# Reading a nanobody interface on dTDP-4-dehydrorhamnose 3,5-epimerase

An arginine on a helix near the C-terminus of bacterial dTDP-4-dehydrorhamnose 3,5-epimerase was the landmark of this binding site. In the starting model, acidic, polar and hydrophobic side chains from a 124-residue nanobody all met at this one residue. The structures and binding outcomes described here come from computer predictions, and none was measured in an experiment.

Target sequence: MIHYQADPDLAGVYLIEPDCYGDARGYFAETYRTADFAATVAPRPWVQENESSSVRGVLRGLHLQRGEASQAKLVRCVVGEIIDLIVDLRRDSDTYGQWRSYHLSEQNHRQLYIPREFAHGFLVLSEQAKFLYKVDNGYAPESELCIRYDDPQLAIPWESWGISSEELILSDKDLRGISLADYTASRF

Starting nanobody: DVQLVESGGGLVQPGGSLRLSCAYSGSTYGIGLMDWYRQAPGKERELVAGININPLLPADSTNYADSVKGRFTISRDSAKNTVYLQMNSLKPEDTAVYYCNAEQDRQEFEIHYWGQGTQVTVSS

The two are predicted to dock like this:
């Protein structure tokens, strides 16, 4: 059975927890069922699935694709543990500019459903993490933006999760993201 | 593959100016960051200036090393697929091979491409 919990504040966000059955040989979990997901969360025709592997201290994000290329995501951590972080960038949302974090791990089997028009990122806490996700729209780099991880309005407390600012490892693109203020002022 | 071709280097006296050009071609879909690096003899390659060429961003999405702020200006001409480095008030310590770098985004991964470099020599 798969358990779906709507986020109490960010409309359309779901924390998803499959039951995990184990014995001496290992474990089994049904991690996705199209009909249940469509009925409970949203009817999403997933078109691409990606996997990445990252080392401790890697921070990827905060990414979104704009316009017709916007993406909903279903994300999970299949090896290790991460803090998954989302920012509501839906311009008509009552929760615009708010962020939430979720602990996703190999051990808790949690998944996060992220509606379109959220910025997304994650921080790796374990020595290695493998991150797996589905998207409902293909990669469109000309539509992709990065919101700066250390944006002063967001004030995300990355160090509170045990990785100091000096230990963080970001790509050059992610280090040169835009501010939330610039995103808000834009007409993207 | 992405090809980068630098030009505009040369010999110049202290206080002089040069404009470097970096033309990019080939499979350029997904290029977002274009940077200038330099490497002086016996030194590590260092970032000089960068520009984000993402079409959603304004043309002034730029950054500079402290040593060149106020003297160097990075810019782009999207119609010509070219990035420029205008170097003013040149000093002997600016002597280096200048390299263009392009970062091509592959979602959660990036590929870096390098030009062959162009020599800049500032000598009295």
């Amino acid at each position: 059975m798969i358990h779906y919990q709507a986020d109490p504040d960010l409309a359309g966000v779901y924390l998803i927890e499959p039951d995990c059955y184990g014995d001496a040989r290992g474990y089994f979990a049904e991690t996705y069922r199209t009909a249940d997901f469509a009925a409970t969360v949203a009817p999403r025709p997933w078109v691409q699935e990606n996997e990445s592997s990252s080392v401790r201290g890697v921070l990827r994000g905060l990414h979104l694709q704009r316009g017709e290329a916007s993406q909903a995501k279903l994300v999970r951590c299949v090896v290790g543990e991460i803090i998954d972080l989302i920012v509501d960038l839906r311009r008509d949302s009552d929760t615009y500019g708010q962020w939430r974090s979720y602990h996703l791990s190999e051990q808790n089997h949690r998944q996060l459903y992220i509606p379109r028009e959220f910025a997304h990122g994650f921080l790796v806490l374990s020595e290695q993490a493998k991150f797996l996700y589905k998207v409902d729209n293909g990669y469109a780099p000309e539509s992709e933006l990065c919101i700066r991880y250390d944006d002063p309005q967001l004030a995300i407390p990355w160090e509170s999760w045990g990785i100091s600012s000096e230990e963080l490892i970001l790509s050059d693109k992610d280090l040169r993201g835009i501010s939330l203020a610039d995103y808000t002022a834009s007409r993207f | 593959d992405v090809q980068l071709v630098e030009s505009g280097g040369g010999l110049v006296q202290p206080g002089g100016s040069l404009r470097l050009s970096c033309a990019y071609s080939g499979s350029t879909y997904g290029i977002g960051l274009m940077d200038w690096y330099r490497q002086a003899p016996g030194k590590e390659r260092e970032l000089v200036a960068g520009i984000n060429i993402n079409p959603l961003l304004p043309a002034d999405s730029t950054n500079y090393a402290d040593s060149v702020k106020g003297r160097f200006t990075i810019s782009r001409d999207s119609a010509k697929n070219t990035v420029y480095l205008q170097m003013n008030s040149l000093k002997p310590e600016d002597t280096a091979v200048y390299y263009c770098n392009a970062e091509q985004d592959r979602q959660e991964f990036e590929i870096h491409y390098w030009g062959q470099g162009t020599q800049v020599t500032v000598s009295s």

Residues are numbered sequentially along each chain, not by an antibody numbering scheme.

The arginine, target R176, shared its helix with D172 and K173. Nanobody L33 lay against these residues, while D35 formed a salt bridge with R176. On a second target helix, P141 and E142 met Y29 of CDR1. CDR2 placed P55 against E142, L56 against S143, L145 and F188, and L57 against L145. CDR3 reached toward target N50, R60, Y133 and Y139, and its D105 paired with K173.

Each mutant was made from the running best, initially the starting nanobody, and compared with it.

## The helices bearing R176 and E142

The replacement N52→T in CDR2 was predicted to be advantageous. Both asparagine and threonine only grazed target R176, so no new direct interaction accounted for the gain. Elsewhere, nanobody L57 came to rest against target F188 and E108 gained a hydrogen bond to Y133. Meanwhile, D105 lost a hydrogen bond to Y139 and E108 lost its packing against R60. Threonine branches close to the backbone and may have favored a slightly different loop shape, though that is an inference. This mutant became the running best.

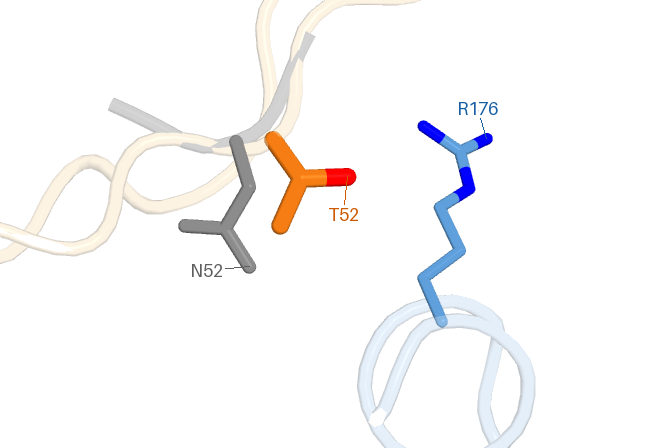
N52→T beside target R176, with the old side chain in gray, the new one in orange and target residues in blue. The close-ups each come from a single predicted structure, whose polar contacts are dashed; the discussion ignores those that don't recur across predictions.

Y29→F in CDR1 was predicted to be tolerated, scoring about level with the running best. The tyrosine had covered target P141 and E142 and made a hydrogen bond to E142. Phenylalanine kept the ring contacts but had no hydroxyl to offer, which suggests that this bond contributed little. Nanobody E108 also lost its contacts with target Y133 without an evident net cost. The tyrosine stayed.

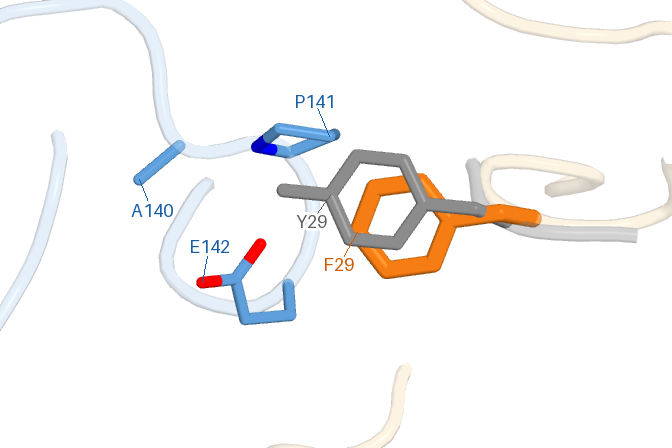
Y29→F with target A140, P141 and E142.

For L33→F, also in CDR1, the predicted effect was strongly negative. Leucine had fitted against both D172 and R176 of the target, whereas phenylalanine kept only R176. CDR3 contacts shifted too, with gains at target Y139, K173 and R60 and losses at Y133. Charged side chains have hydrocarbon stems on which a leucine can rest, and a larger, flat ring probably matched that surface poorly. Leucine was retained.

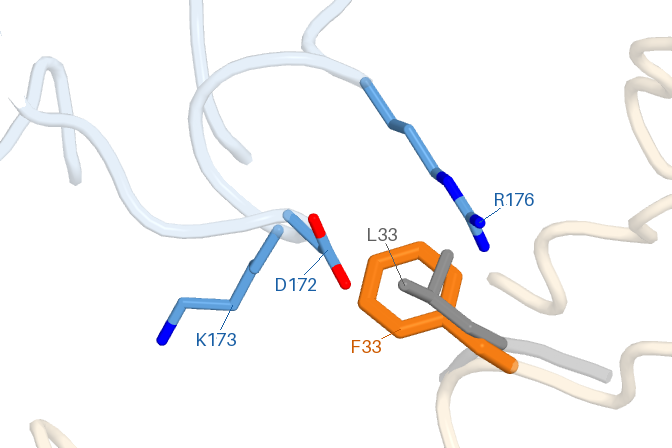
L33→F with target D172, K173 and R176.

## From the L145–F188 patch to R176

G30→S/D35→K/L57→P scored far below the running best, and the mutant could not be placed on the target with confidence. Before the change, G30 of CDR1 had brushed target P141, D35 had paired with R176, and L57 of CDR2 had rested on I178 and F188. Lysine would put a positive charge beside the arginine, proline would shorten a hydrophobic side chain and restrict the backbone, and serine would remove glycine's flexibility. Any of these could have contributed, and the mutant did not separate them. None was kept.

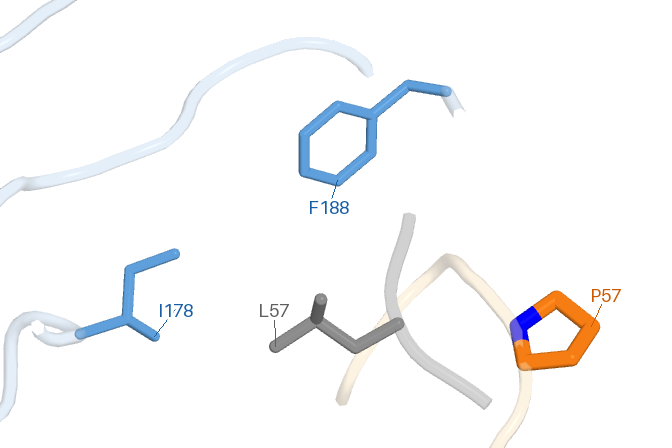
L57→P with target I178 and F188, shown with the mutant laid onto the earlier design's pose.

L56→F in CDR2 was predicted to impair binding. In the running best, this leucine touched target R66, S143, L145 and F188. Phenylalanine kept the first three but lost F188, and nanobody E108 again lost its contacts with Y133. A larger hydrophobic group can bury more surface only if there is room for it, and here the ring may have been an awkward fit. The replacement was dropped.

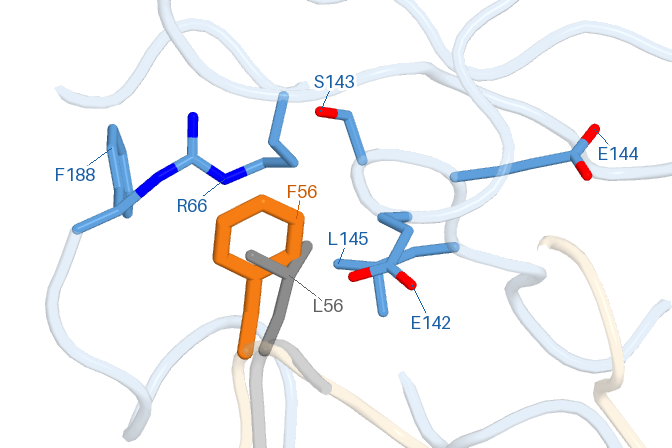
L56→F with target R66, E142, S143, E144, L145 and F188.

D35→P in CDR1 was predicted to be severely damaging. The aspartate had formed a salt bridge with target R176, while the proline mutant yielded no reliable bound arrangement. Proline removes the negative charge, but it also removes a backbone hydrogen-bond donor and can distort a strand. The result was therefore consistent with an important salt bridge, a disturbed nanobody fold, or both. Aspartate remained in place.

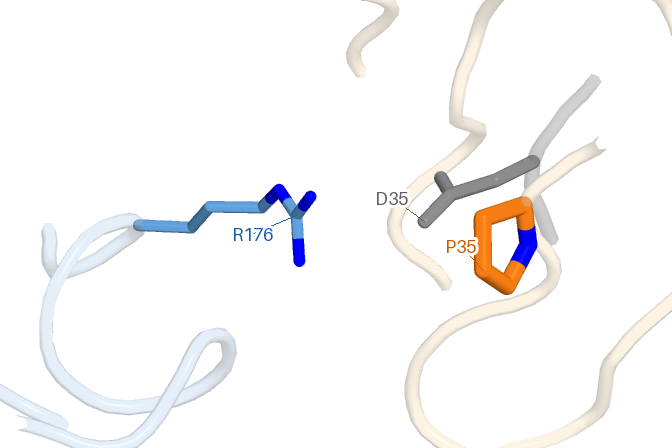
D35→P with target R176.

The CDR2 mutant N54→R was superior by the score. In the running best, the asparagine made only glancing contact with target E144 and L145. Arginine reached a different part of the site, donating a hydrogen bond to the backbone of R176 and lying against I178. Placing one arginine near another might seem unfavorable, but a backbone carbonyl can accept a hydrogen bond whatever side chain its residue carries. The long stem and polar tip probably both helped, and R54 joined T52 in the running best.

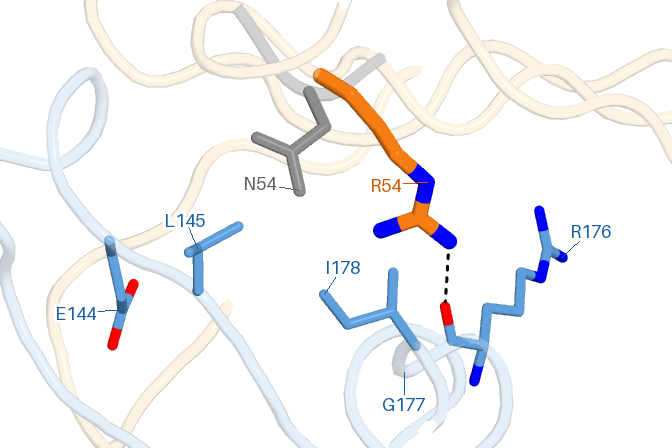
N54→R with target E144, L145, R176, G177 and I178.

L56→A in CDR2 had a roughly neutral predicted effect. Alanine lost leucine's contact with target F188 but remained against R66, S143 and L145, and its backbone formed hydrogen bonds with R66 and the backbone of E142. Neighboring L57 gave up F188 for L145 and I178, while E108 exchanged packing against Y133 for a salt bridge with R60. These adjustments may have offset the lost bulk. Since alanine and phenylalanine both lost F188, that loss alone did not readily explain the phenylalanine's lower score; excess size seemed more plausible. Leucine was kept.

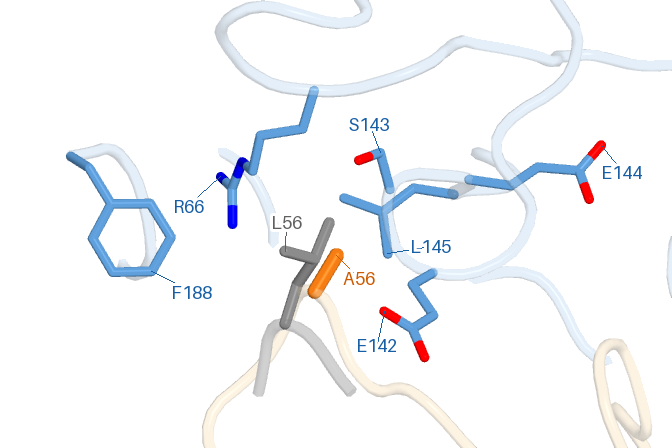
L56→A with target R66, E142, S143, E144, L145 and F188.

## The D172–K173 face and Y139

D105→N/R106→Y/H112→K, all in CDR3, was predicted to improve binding. D105 had lain against target K173 but also close to the similarly charged E144. Asparagine removed that charge and only skimmed Y139, E144 and K173. At position 106, both arginine and tyrosine made marginal contact with Y139. H112 had scarcely reached target D172, whereas lysine formed a salt bridge with it. Relief of repulsion and a new charge pair were both reasonable explanations, but no replacement could be credited alone. All three entered the running best.

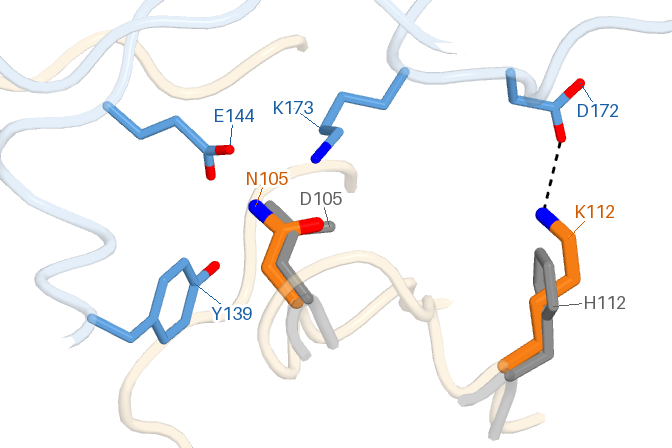
D105→N and H112→K with target Y139, E144, D172 and K173.

The CDR1 mutant L33→A was markedly inferior by the score. Alanine still touched target R176 but lost leucine's contact with D172. Nanobody T52 gained packing and a hydrogen bond with R176, and E103 formed a salt bridge with it, yet these additions did not rescue the mutant. With both a larger and a smaller side chain faring badly, position 33 appeared to need a close match in shape. The running best was unchanged.

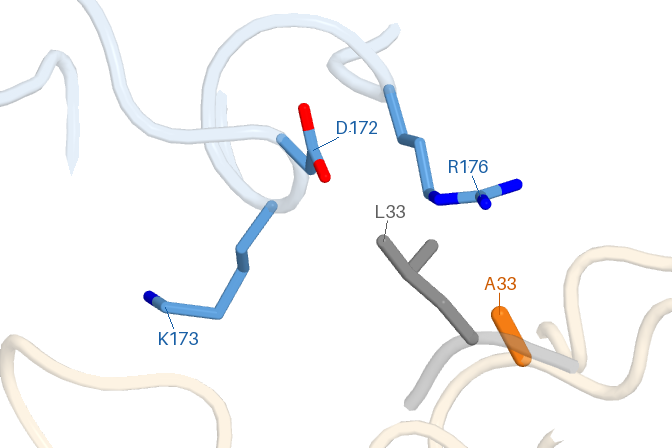
L33→A with target D172, K173 and R176.

Y106→F in CDR3 scored about the same as the running best. Either ring sat at the fringe of target Y139, and the only contact gained was between nanobody N105 and target K173. The hydroxyl evidently had little to do at this interface. This comparison said nothing about whether an aromatic ring was preferable to the original arginine. Y106 was retained.

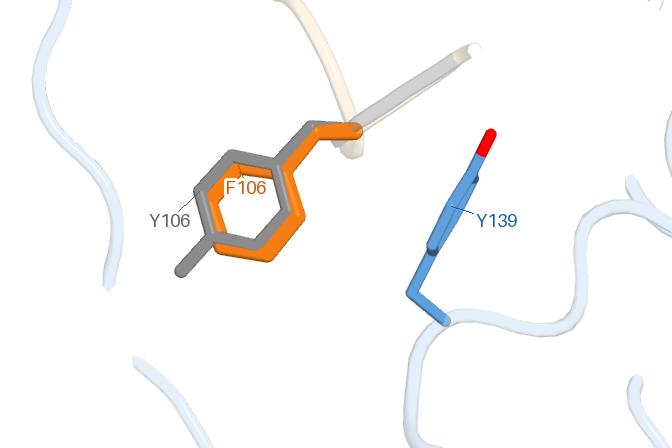
Y106→F with target Y139.

## The rim and core of the site

Y29→I in CDR1 was predicted to be tolerated. Isoleucine gave up the tyrosine's packing against target P141 and E142, keeping only a light touch on P141. Elsewhere, nanobody N105 gained a backbone hydrogen bond to Y139 and contact with K173. Either these changes compensated or the ring had contributed only modestly. Position 29 thus looked permissive, although the replacement offered no gain and was not adopted.

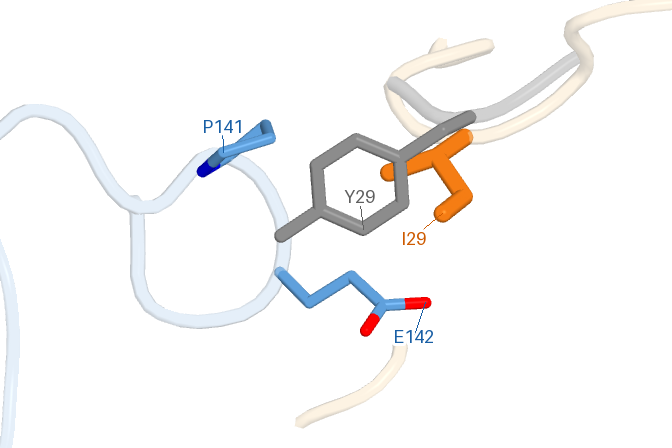
Y29→I with target P141 and E142.

G50→W in CDR2 was predicted to be damaging. Glycine had hardly touched target R176, and tryptophan now lay against it. Such a pairing is often favorable, but nanobody R54 lost both its hydrogen bond to the R176 backbone and its contact with I178. The bulky ring probably made its own contact at the expense of an existing arrangement. Glycine stayed.

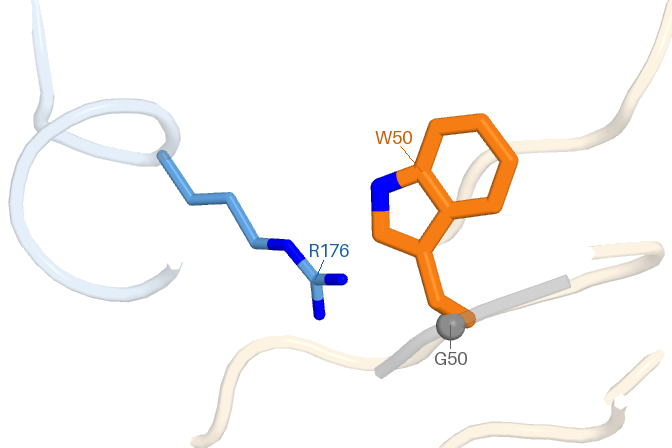
G50→W with target R176.

E108→L in CDR3 left predicted binding essentially unchanged. Glutamate had hydrogen-bonded to target H63 and rested on Y133, but it also lay near the negative charge of E144. Leucine gave up the H63 bond, removed the repulsion and nestled against R60 and Y133. The backbone hydrogen bond to R60 survived. Gains and losses may have balanced, and E108 was kept.

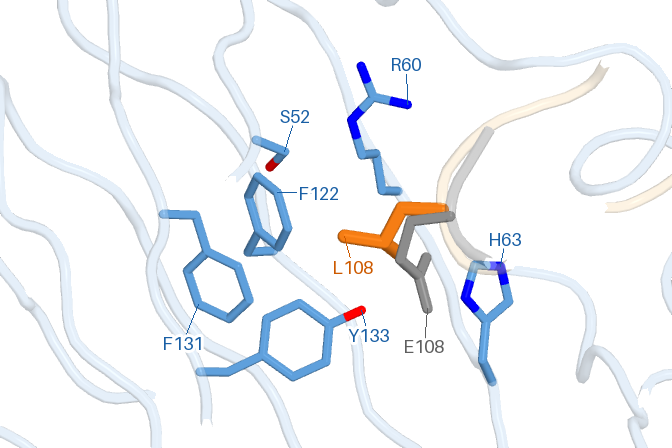
E108→L with target S52, R60, H63, F122, F131 and Y133.

L33→N in CDR1 scored below the running best, though by less than the alanine and phenylalanine mutants had trailed theirs. Asparagine lost leucine's contact with target D172 and only grazed R176, while nanobody E108 came away from Y133. Asparagine is broadly similar to leucine in shape but polar, so hydrophobic character probably mattered along with size. Every replacement tried here had lost the D172 contact. Leucine again remained.

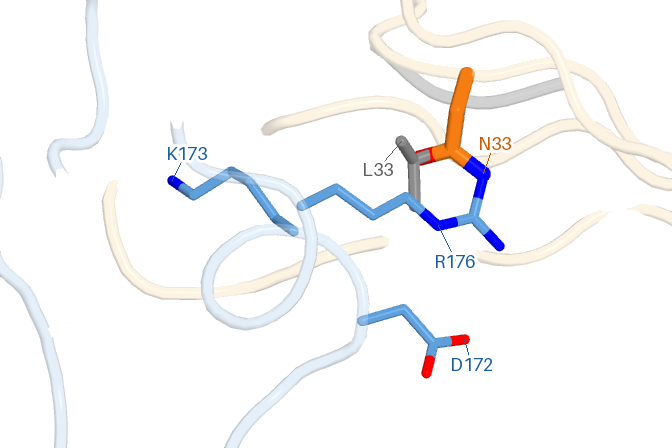
L33→N with target D172, K173 and R176.

For P55→F in CDR2, the predicted effect was negligible. Phenylalanine lay against target E142 as proline had, and nanobody G30 gained a backbone hydrogen bond to the same glutamate. The larger ring found no additional partner, suggesting that this position had room to spare but little to gain from filling it. Proline was retained.

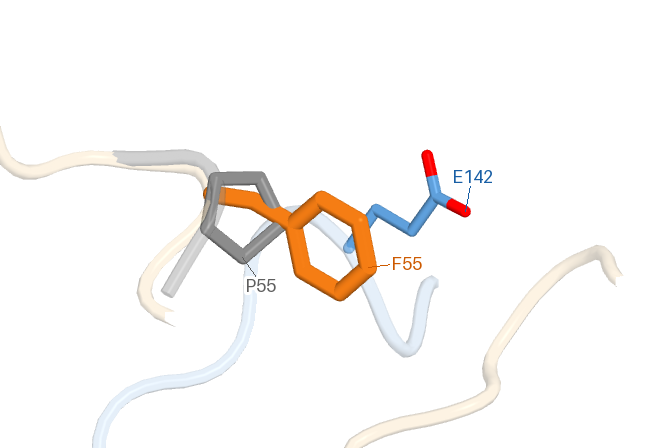
P55→F with target E142.

Y29→K/D35→H/I51→V, spanning CDR1 and CDR2, was predicted to impair binding severely. K29 preserved the contacts with target P141 and E142, and V51 lost isoleucine's already faint contact with R176. H35 touched and hydrogen-bonded to R176, but the salt bridge was gone, along with aspartate's unfavorable proximity to D172. Nanobody L33 also lost R176, R54 lost I178, and K112 lost its salt bridge with D172, while N105 gained a backbone hydrogen bond to Y139. The replacement of D35 was a plausible cause of this wider loosening, but it was not tested alone. The mutant was set aside.

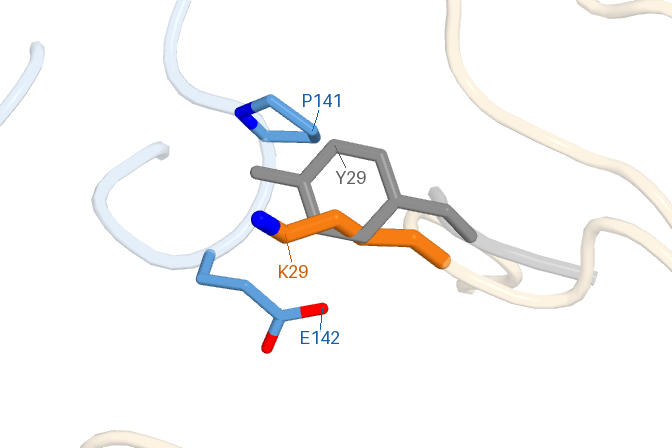
Y29→K with target P141 and E142.

## The resulting interface

The best design overall carried N52→T/N54→R/D105→N/R106→Y/H112→K. It scored far above the starting nanobody, and its interface was predicted with confidence.

Final nanobody: DVQLVESGGGLVQPGGSLRLSCAYSGSTYGIGLMDWYRQAPGKERELVAGITIRPLLPADSTNYADSVKGRFTISRDSAKNTVYLQMNSLKPEDTAVYYCNAEQNYQEFEIKYWGQGTQVTVSS

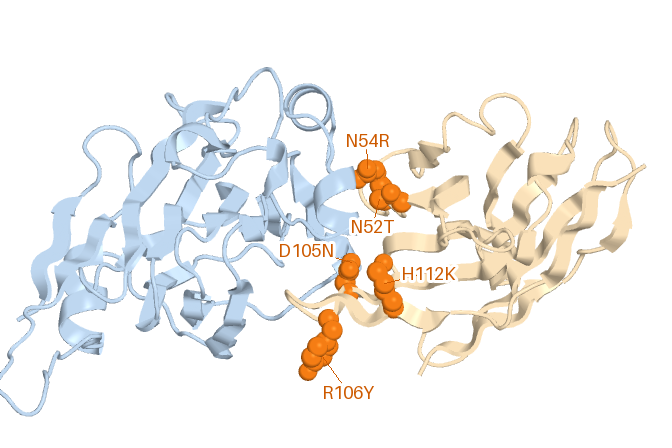
The whole final complex, with the target in pale blue, the nanobody in pale orange and side chains that differ from the start as orange spheres.

The predictions favored a binder built around the target's D172–R176 helix. They favored leucine at nanobody position 33 to cover D172 and R176, aspartate at 35 to pair with R176, and arginine at 54 to reach the R176 backbone and I178. Threonine was preferred to asparagine at 52, without a clear direct contact to explain it. In CDR3, the favored combination put a neutral residue at 105 near target E144 and a lysine at 112 opposite D172, while E110 paired with K173 in the final model.

Leucines 56 and 57 covered the hydrophobic surface around target L145, I178 and F188, although alanine also served at 56. Positions 29, 55, 106 and 108 accepted the single replacements tried, with no predicted gain. The predictions argued against larger, smaller or polar side chains at 33 and against bulky rings at 50 or 56. They also argued for keeping D35, since every mutant lacking it scored far lower, although none isolated the effect of its charge.